Designing a minibinder against a Nitrospirota thioredoxin

A tryptophan sits just ahead of the active-site cysteines of this thioredoxin, from an unclassified Nitrospirota bacterium, and offers its broad indole ring to a 63-residue minibinder. All structures and outcomes here come from computed predictions of the interface, not from measurements.

Target sequence: MRSGEAAVPDEIVFDVSEEDFEQRVIEASRTRPVMVDIWAEWCPPCRQLTPVLEKVAKSREGRVLLAKLEADENMRLAGFYRVKGFPTVMLFLDGEEKGRFAGFRSEQAVREFIDEHASPARGREHQAG

Starting binder: QFYPSPREVAKRAAELYVEGKPKEAYKVFILEFKGLPMSPEDFRKAKRAYEKYFKIFLKELLQ

Modelled complex:
Amino acid sequence: MRSGEAAVPDEIVFDVSEEDFEQRVIEASRTRPVMVDIWAEWCPPCRQLTPVLEKVAKSREGRVLLAKLEADENMRLAGFYRVKGFPTVMLFLDGEEKGRFAGFRSEQAVREFIDEHASPARGREHQAG
Amino acid sequence: QFYPSPREVAKRAAELYVEGKPKEAYKVFILEFKGLPMSPEDFRKAKRAYEKYFKIFLKELLQ
């Protein structure tokens, strides 16, 4: 739809393209981390990783979003971000890419990746047991 | 496992072609994907993506 779609707070996992990447990833990342899953249909480890990413994102209950970008249909973005291969996962926060990894990763490794790159600058929030 | 981007592979192949190394250019895709576990259908899809990008990059470099 039109302007109403700008408010999609319930959508934790979604597809993005060159058309909406700025809004759904860059701008959205100013309020919470956004992982970007860069995948291709023919890529076997991509098919294995995507469900892991979805599970992790859903388990974080909206505190981390997952945007899925099919690289072969979005070649300008893949080129702009210098994606050399698949799967590649980027994490954005505050409108900036904070880190990335390539290749398959376990659920725990994905959780650690999020925690390493999406931590706020405040140093004491990790003490809350 | 890491699977190379057909776009990036095609870019390198097109560059080799215009540099006068067509034999090397024609080998780039197969060498990059050699030994990667893929179904025949997945391989065909990757190759189609590579071929599309190769034509695009070759046209750009020959302008």
């Amino acid at each position: 739809m039109r302007s109403g779609e700008a408010a999609v707070p319930d959508e934790i996992v979604f597809d993005v393209s060159e058309e909406d990447f700025e809004q759904r990833v860059i701008e959205a990342s100013r309020t919470r981390p956004v992982m970007v899953d860069i995948w291709a249909e023919w890529c076997p480890p991509c098919r294995q990783l995507t469900p892991v990413l979805e599970k992790v994102a859903k388990s974080r209950e909206g505190r981390v979003l997952l945007a899925k970008l099919e690289a072969d249909e979005n070649m300008r973005l893949a080129g702009f971000y210098r994606v050399k291969g698949f799967p590649t996962v980027m994490l954005f926060l505050d409108g900036e890419e904070k880190g990335r990894f390539a290749g398959f990763r376990s659920e725990q490794a994905v959780r650690e990746f999020i925690d390493e790159h999406a931590s706020p600058a405040r140093g004491r929030e990790h003490q809350a047991g | 496992q890491f699977y190379p981007s057909p776009r990036e592979v095609a870019k390198r192949a097109a560059e080799l072609y215009v540099e006068g190394k067509p034999k090397e250019a024609y080998k780039v895709f197969i060498l990059e994907f050699k030994g990667l576990p893929m179904s025949p259908e997945d391989f065909r899809k990757a190759k189609r993506a590579y071929e599309k990008y190769f034509k695009i990059f070759l046209k750009e470099l020959l302008q």

The binder surrounds this tryptophan, Trp42, with Tyr3, Pro6, Phe33, Met38, Asp42, Lys45 and Ala46. Its N-terminal loop makes backbone hydrogen bonds with target Lys84 and Phe86, while helices 1 and 3 meet target Met75. Each round modifies the best design so far, called the reference, and is compared with it.

Round 1. Q1S and P4V in the N-terminal loop, with K45R in helix 3, are computed to be unfavorable. Ser1 gains a backbone hydrogen bond with target Phe104, and Arg45 preserves the salt bridge to target Glu41. However, binder Ser5 stops packing against target Lys84, and binder Tyr53 loses its hydrogen bond to the target's Asp72 backbone. These losses may outweigh the gain.

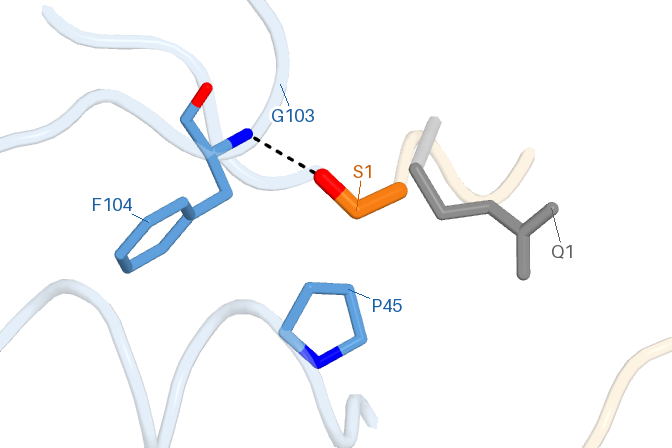
Q1S near target Pro45, Gly103 and Phe104, with the old side chain gray, the new one orange and target residues blue. Throughout, dashed lines are the polar contacts of just the one model drawn; the text follows the consensus of the predictions, so the two can differ.

Round 2. With E8Q, M38T and A46G, predicted affinity is much lower. In the reference, Glu8 rests against target Lys84, while Met38 and Ala46 flank target Trp42. The variant cannot be placed reliably, so a looser fit around the indole is only a possible explanation.

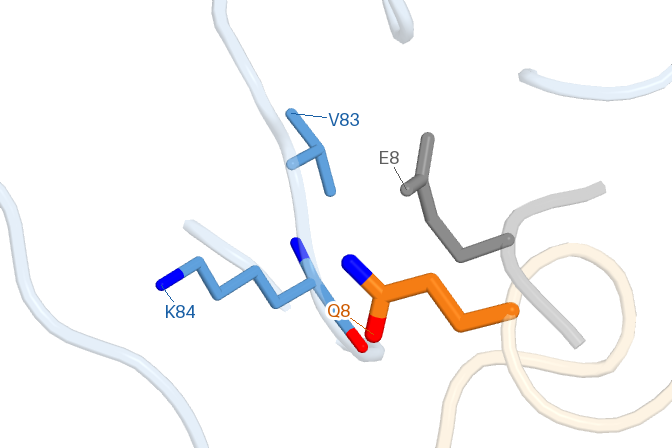
E8Q beside target Val83 and Lys84.

Round 3. Q1L, F2Y and A49R together lower predicted affinity. Arg49 in helix 3 forms a salt bridge with target Asp72, but binder Tyr53 loses its bond to that residue's backbone, and Tyr2 lacks the contact Phe2 had with target Lys84. A new charge pair does not guarantee a net gain.

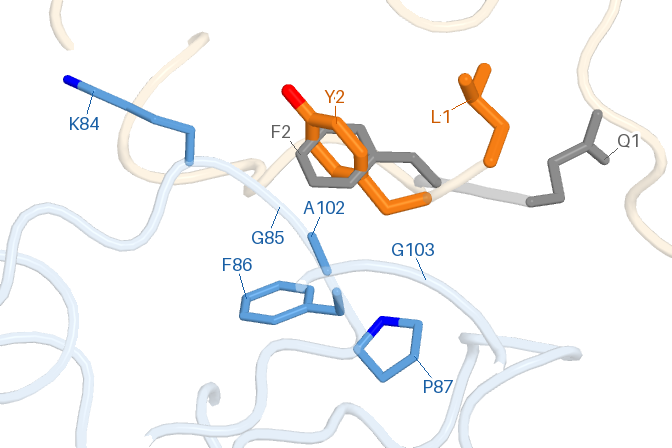
F2Y and Q1L near target Lys84 to Pro87, Ala102 and Gly103.

Round 4. The combination of F2Y, R7K and P37D is computed to be strongly unfavorable. It alters the residues lying against target Ala102 and Met75, and replaces a loop proline that grazes target Pro44. No dependable model of the complex emerges, leaving the cause unresolved.

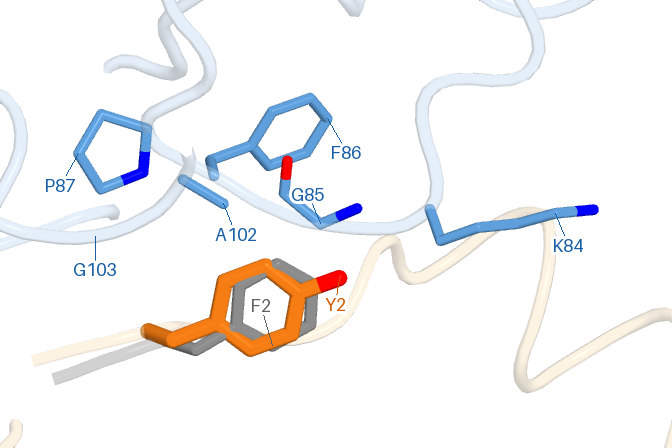
F2Y among target Lys84, Gly85, Phe86 and Ala102.

Round 5. Q1D, P4Y and A46G give a much lower predicted affinity. Binder Gln1 and Pro4 only brush the target, whereas Ala46 sits against target Trp42. The variant's position is uncertain, but removing a proline and adding a glycine could both loosen the backbone.

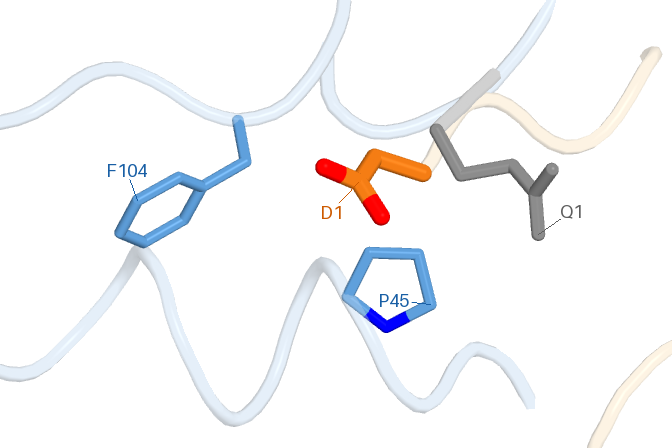
Q1D near target Pro45 and Phe104.

Round 6. R7Y and E19K in helix 1, with A46P in helix 3, are computed to be unfavorable. Tyr7 extends the old contact with target Met75 to Arg76 and Gly79, and binder Glu60 gains a salt bridge to target Arg76. Position 19 has no consistent target contact. Pro46 still meets target Trp42, but may strain its helix, and binder Tyr53 loses its hydrogen bond. These effects cannot be separated here.

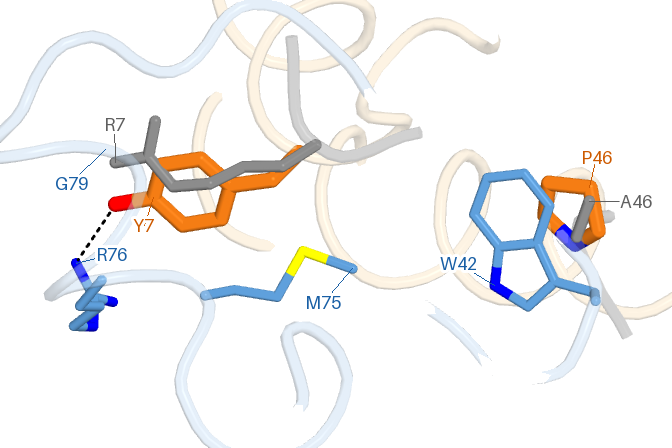
R7Y and A46P with target Trp42, Met75, Arg76 and Gly79.

Round 7. F2V alone raises predicted affinity, and this design becomes the reference. Valine keeps the contacts with target Gly85 and Ala102 while giving up the one with Lys84. A compact, branched side chain may fit these small residues better than a ring, although the contacts alone do not explain the gain.

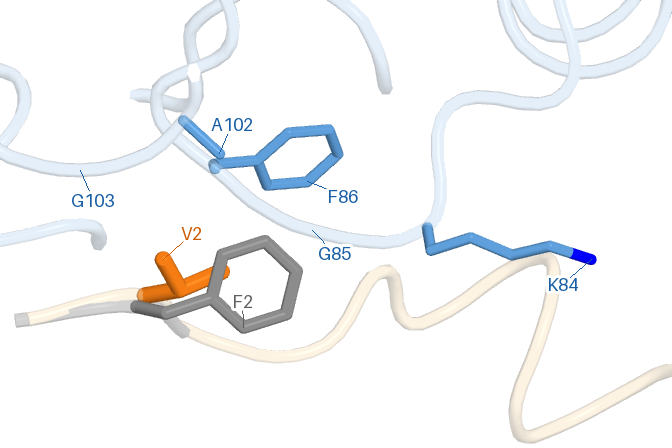
F2V beside target Lys84, Gly85 and Ala102.

Round 8. A46G by itself is computed to be unfavorable. The alanine methyl group lies against target Trp42, which glycine hardly reaches. The penalty probably reflects this lost packing, along with glycine's weaker tendency to form a helix.

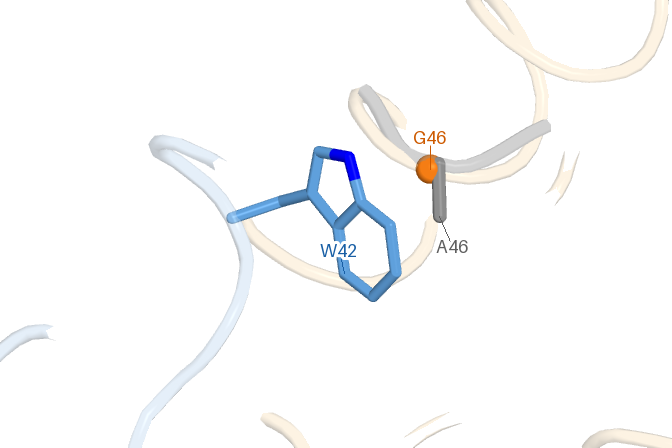
A46G next to target Trp42.

Round 9. After Y3W in the N-terminal loop, predicted affinity is much lower. Like tyrosine, the new residue touches target Trp42, Pro44 and Pro45 and makes a backbone hydrogen bond with Phe86. Yet binder Pro6, Arg7 and Met38 lose their packing against target Phe86, Met75 and Trp42, respectively. The larger ring may shift the surrounding interface.

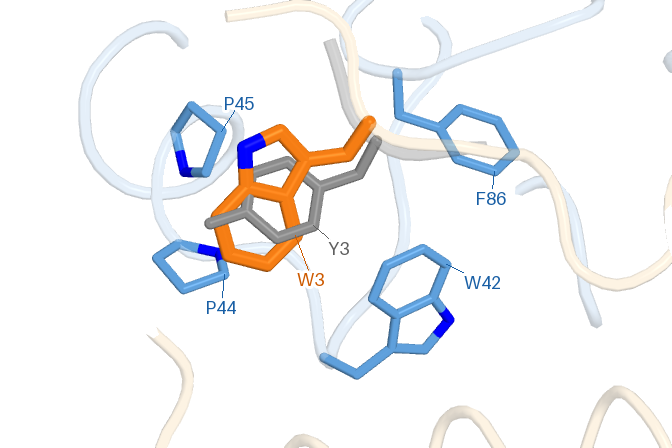
Y3W among target Trp42, Pro44, Pro45 and Phe86.

Round 10. P37I, D42P and I56V are computed to be strongly unfavorable. In the reference, binder Asp42 touches target Trp42 and pairs with target Arg47, while binder Ile56 meets target Met75. Proline cannot form that salt bridge and may disturb helix 3, but there is no trustworthy bound structure to confirm either effect.

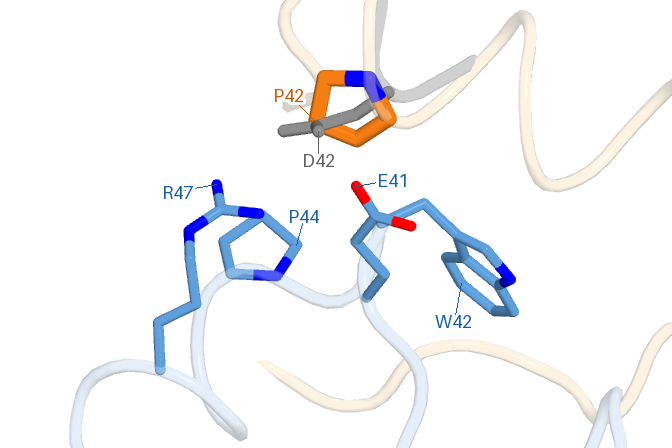
D42P, overlaid on the earlier design's pose, with target Glu41, Trp42, Pro44 and Arg47.

Round 11. Y3L lowers predicted affinity sharply. Leucine retains the backbone bond to target Phe86 and trades contact with target Pro44 for Cys43. Binder Tyr53 gains a hydrogen bond to target Asp72, but binder Pro6, Arg7 and Phe33 each lose packing. Hydrophobicity alone seems insufficient at position 3, where tyrosine's flat shape may help seat the binder.

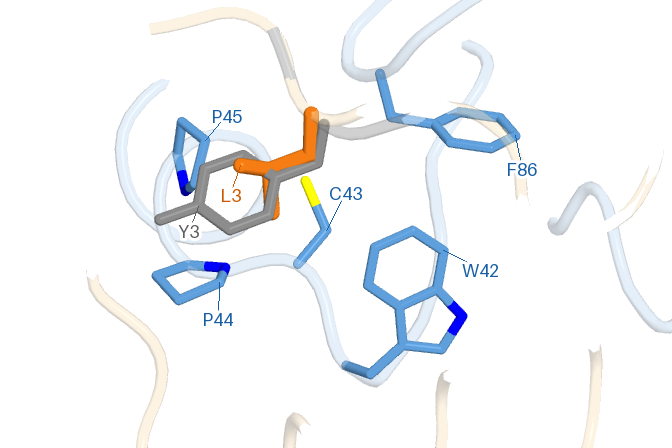
Y3L among target Trp42, Cys43, Pro44, Pro45 and Phe86.

Round 12. Y3G is computed to be highly unfavorable. It removes the side chain that meets target Trp42, Pro44 and Pro45, and no reliable binding arrangement is found. Glycine could still make the backbone hydrogen bond, which suggests that the ring is needed to hold the loop in place.

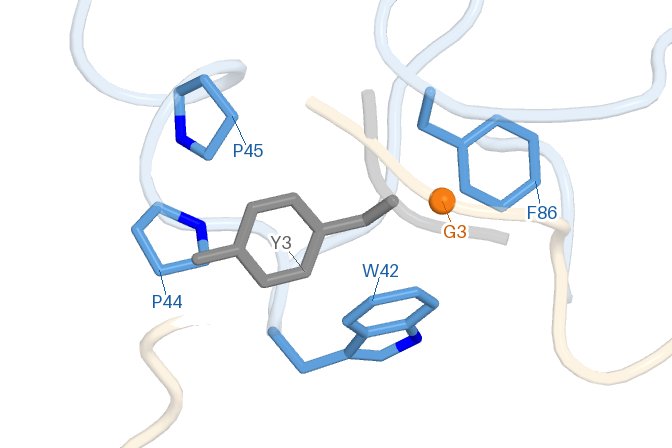
Y3G, overlaid on the earlier design's pose, with target Trp42, Pro44, Pro45 and Phe86.

Round 13. For P4F, predicted affinity is far lower. Binder Pro4 only skims target Trp42 and the stretch from Lys84 to Phe86, yet without it the binder has no well-defined placement. Proline may shape the loop between the backbone hydrogen bonds on either side, or phenylalanine may simply be too bulky.

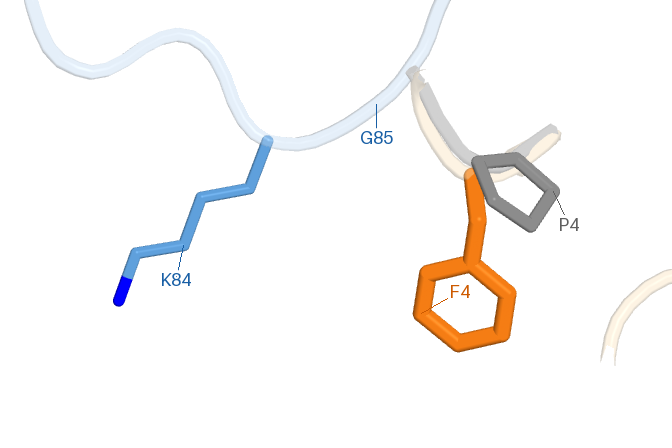
P4F near target Lys84 and Gly85.

Round 14. Together, V2A, Y3E and Y53K are computed to be strongly unfavorable. They shorten the side chain facing target Ala102, put a charge beside target Trp42 and remove a ring from target Met75. The modelled complex is too uncertain to interpret, though the earlier single substitutions make the loss of binder Tyr3 a likely contributor.

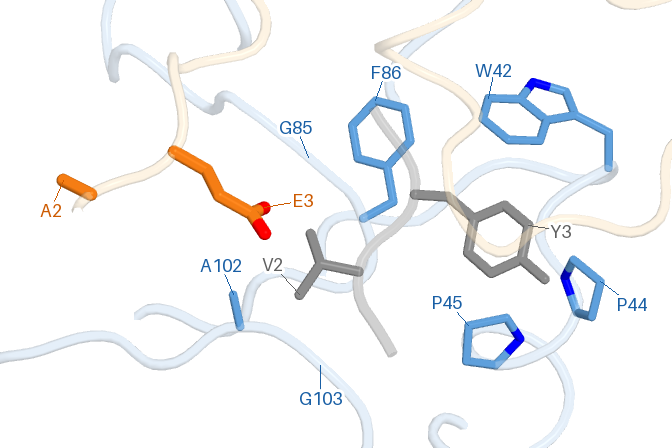
Y3E and V2A, overlaid on the earlier design's pose, near target Trp42, Pro44, Phe86 and Ala102.

Round 15. With R7Y, A46G and Y53E, predicted affinity is higher, and all three enter the reference. Tyr7 gives up arginine's hydrogen bond to the target's Met75 backbone but lies across Met75, Arg76 and Gly79. Glu53 still touches target Met75 and exchanges the bond to Asp72 for a salt bridge with Arg76. Binder Pro6 also reaches Met75, while binder Glu8 loses a salt bridge to target Lys84. Gly46 has little contact with target Trp42 and was unfavorable alone, so the gain probably comes from Tyr7, Glu53 or both.

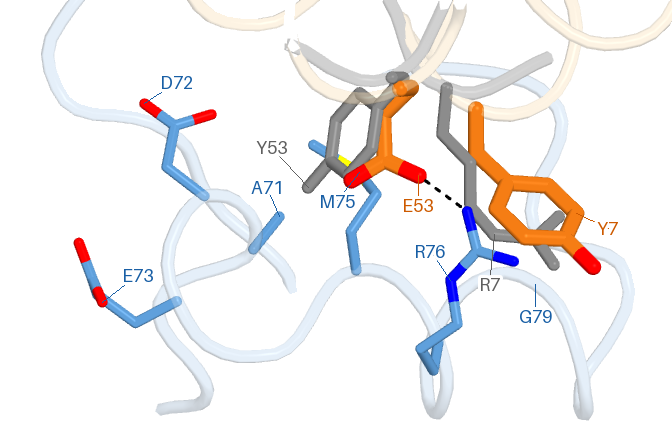
R7Y and Y53E with target Asp72, Met75, Arg76 and Gly79.

Round 16. Q1F, E8H and A49L make predicted affinity much lower. Two marginal contact positions receive bulky hydrophobic groups, and the acidic residue beside target Lys84 is lost. Crowding or poorer charge matching could be responsible, but the variant cannot be positioned with confidence.

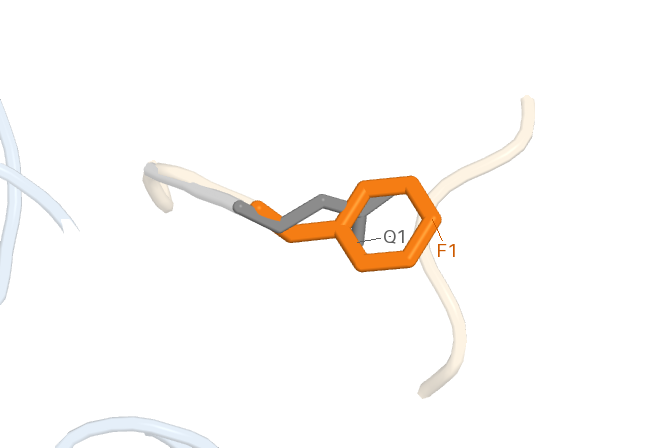
Q1F, with no target residue close enough to be drawn.

Round 17. The set E8S, M38P and F57V is computed to be highly unfavorable. The original side chains lean on target Lys84, Trp42 and Arg76, respectively, and each replacement has less reach. Several parts of the interface may weaken at once, though no reliable complex is available to show it.

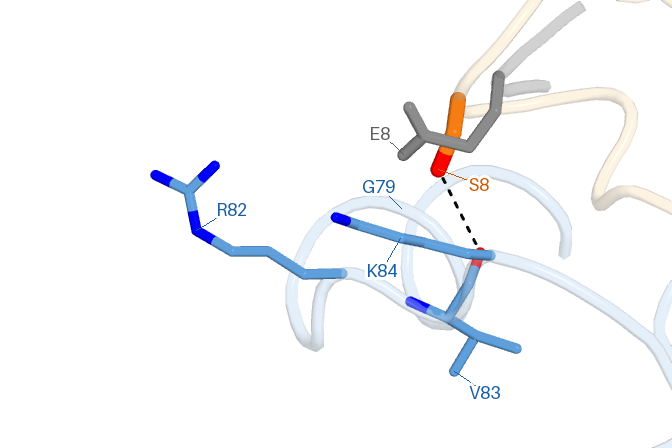
E8S near target Gly79, Arg82, Val83 and Lys84.

The best design is the one from round 15, carrying F2V, R7Y, A46G and Y53E. Its predicted affinity is much higher than that of the starting binder, and its interface is modelled with confidence.

Final binder: QVYPSPYEVAKRAAELYVEGKPKEAYKVFILEFKGLPMSPEDFRKGKRAYEKEFKIFLKELLQ

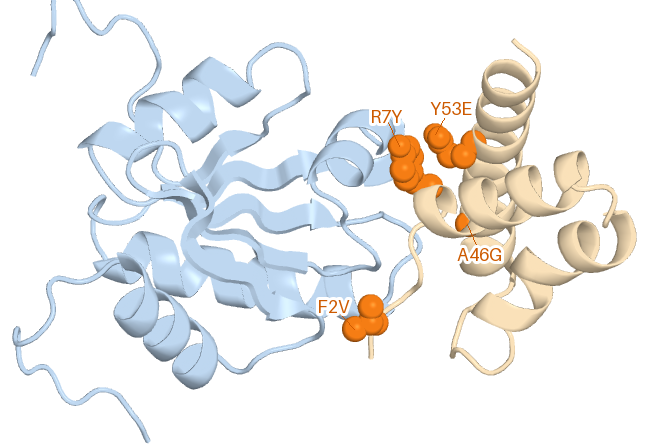
The final complex, with the target pale blue, the binder pale orange and the side chains that differ from the start as orange spheres.

The predictions favor a binder whose N-terminal loop hydrogen bonds to the backbone of target Lys84 and Phe86, with a compact valine at position 2, tyrosine at 3 and proline at 4. Tyr3 is the clearest preference, since tryptophan, leucine and glycine each lower predicted affinity sharply. Around target Trp42, the favored design keeps nonpolar Pro6, Phe33 and Met38, while its Asp42 and Lys45 pair with target Arg47 and Glu41. None of these five was tested alone. At binder position 46, the only isolated comparison prefers alanine, even though the final design carries glycine.

At target Met75 and Arg76, the predictions favor aromatic packing from binder Tyr7 and Phe57 alongside acidic Glu53 and Glu60, an arrangement supported as a whole rather than residue by residue. They argue against replacing Tyr3, placing an aromatic ring at position 4 and, less certainly, introducing proline into helix 3 or buying a new contact at the cost of existing ones.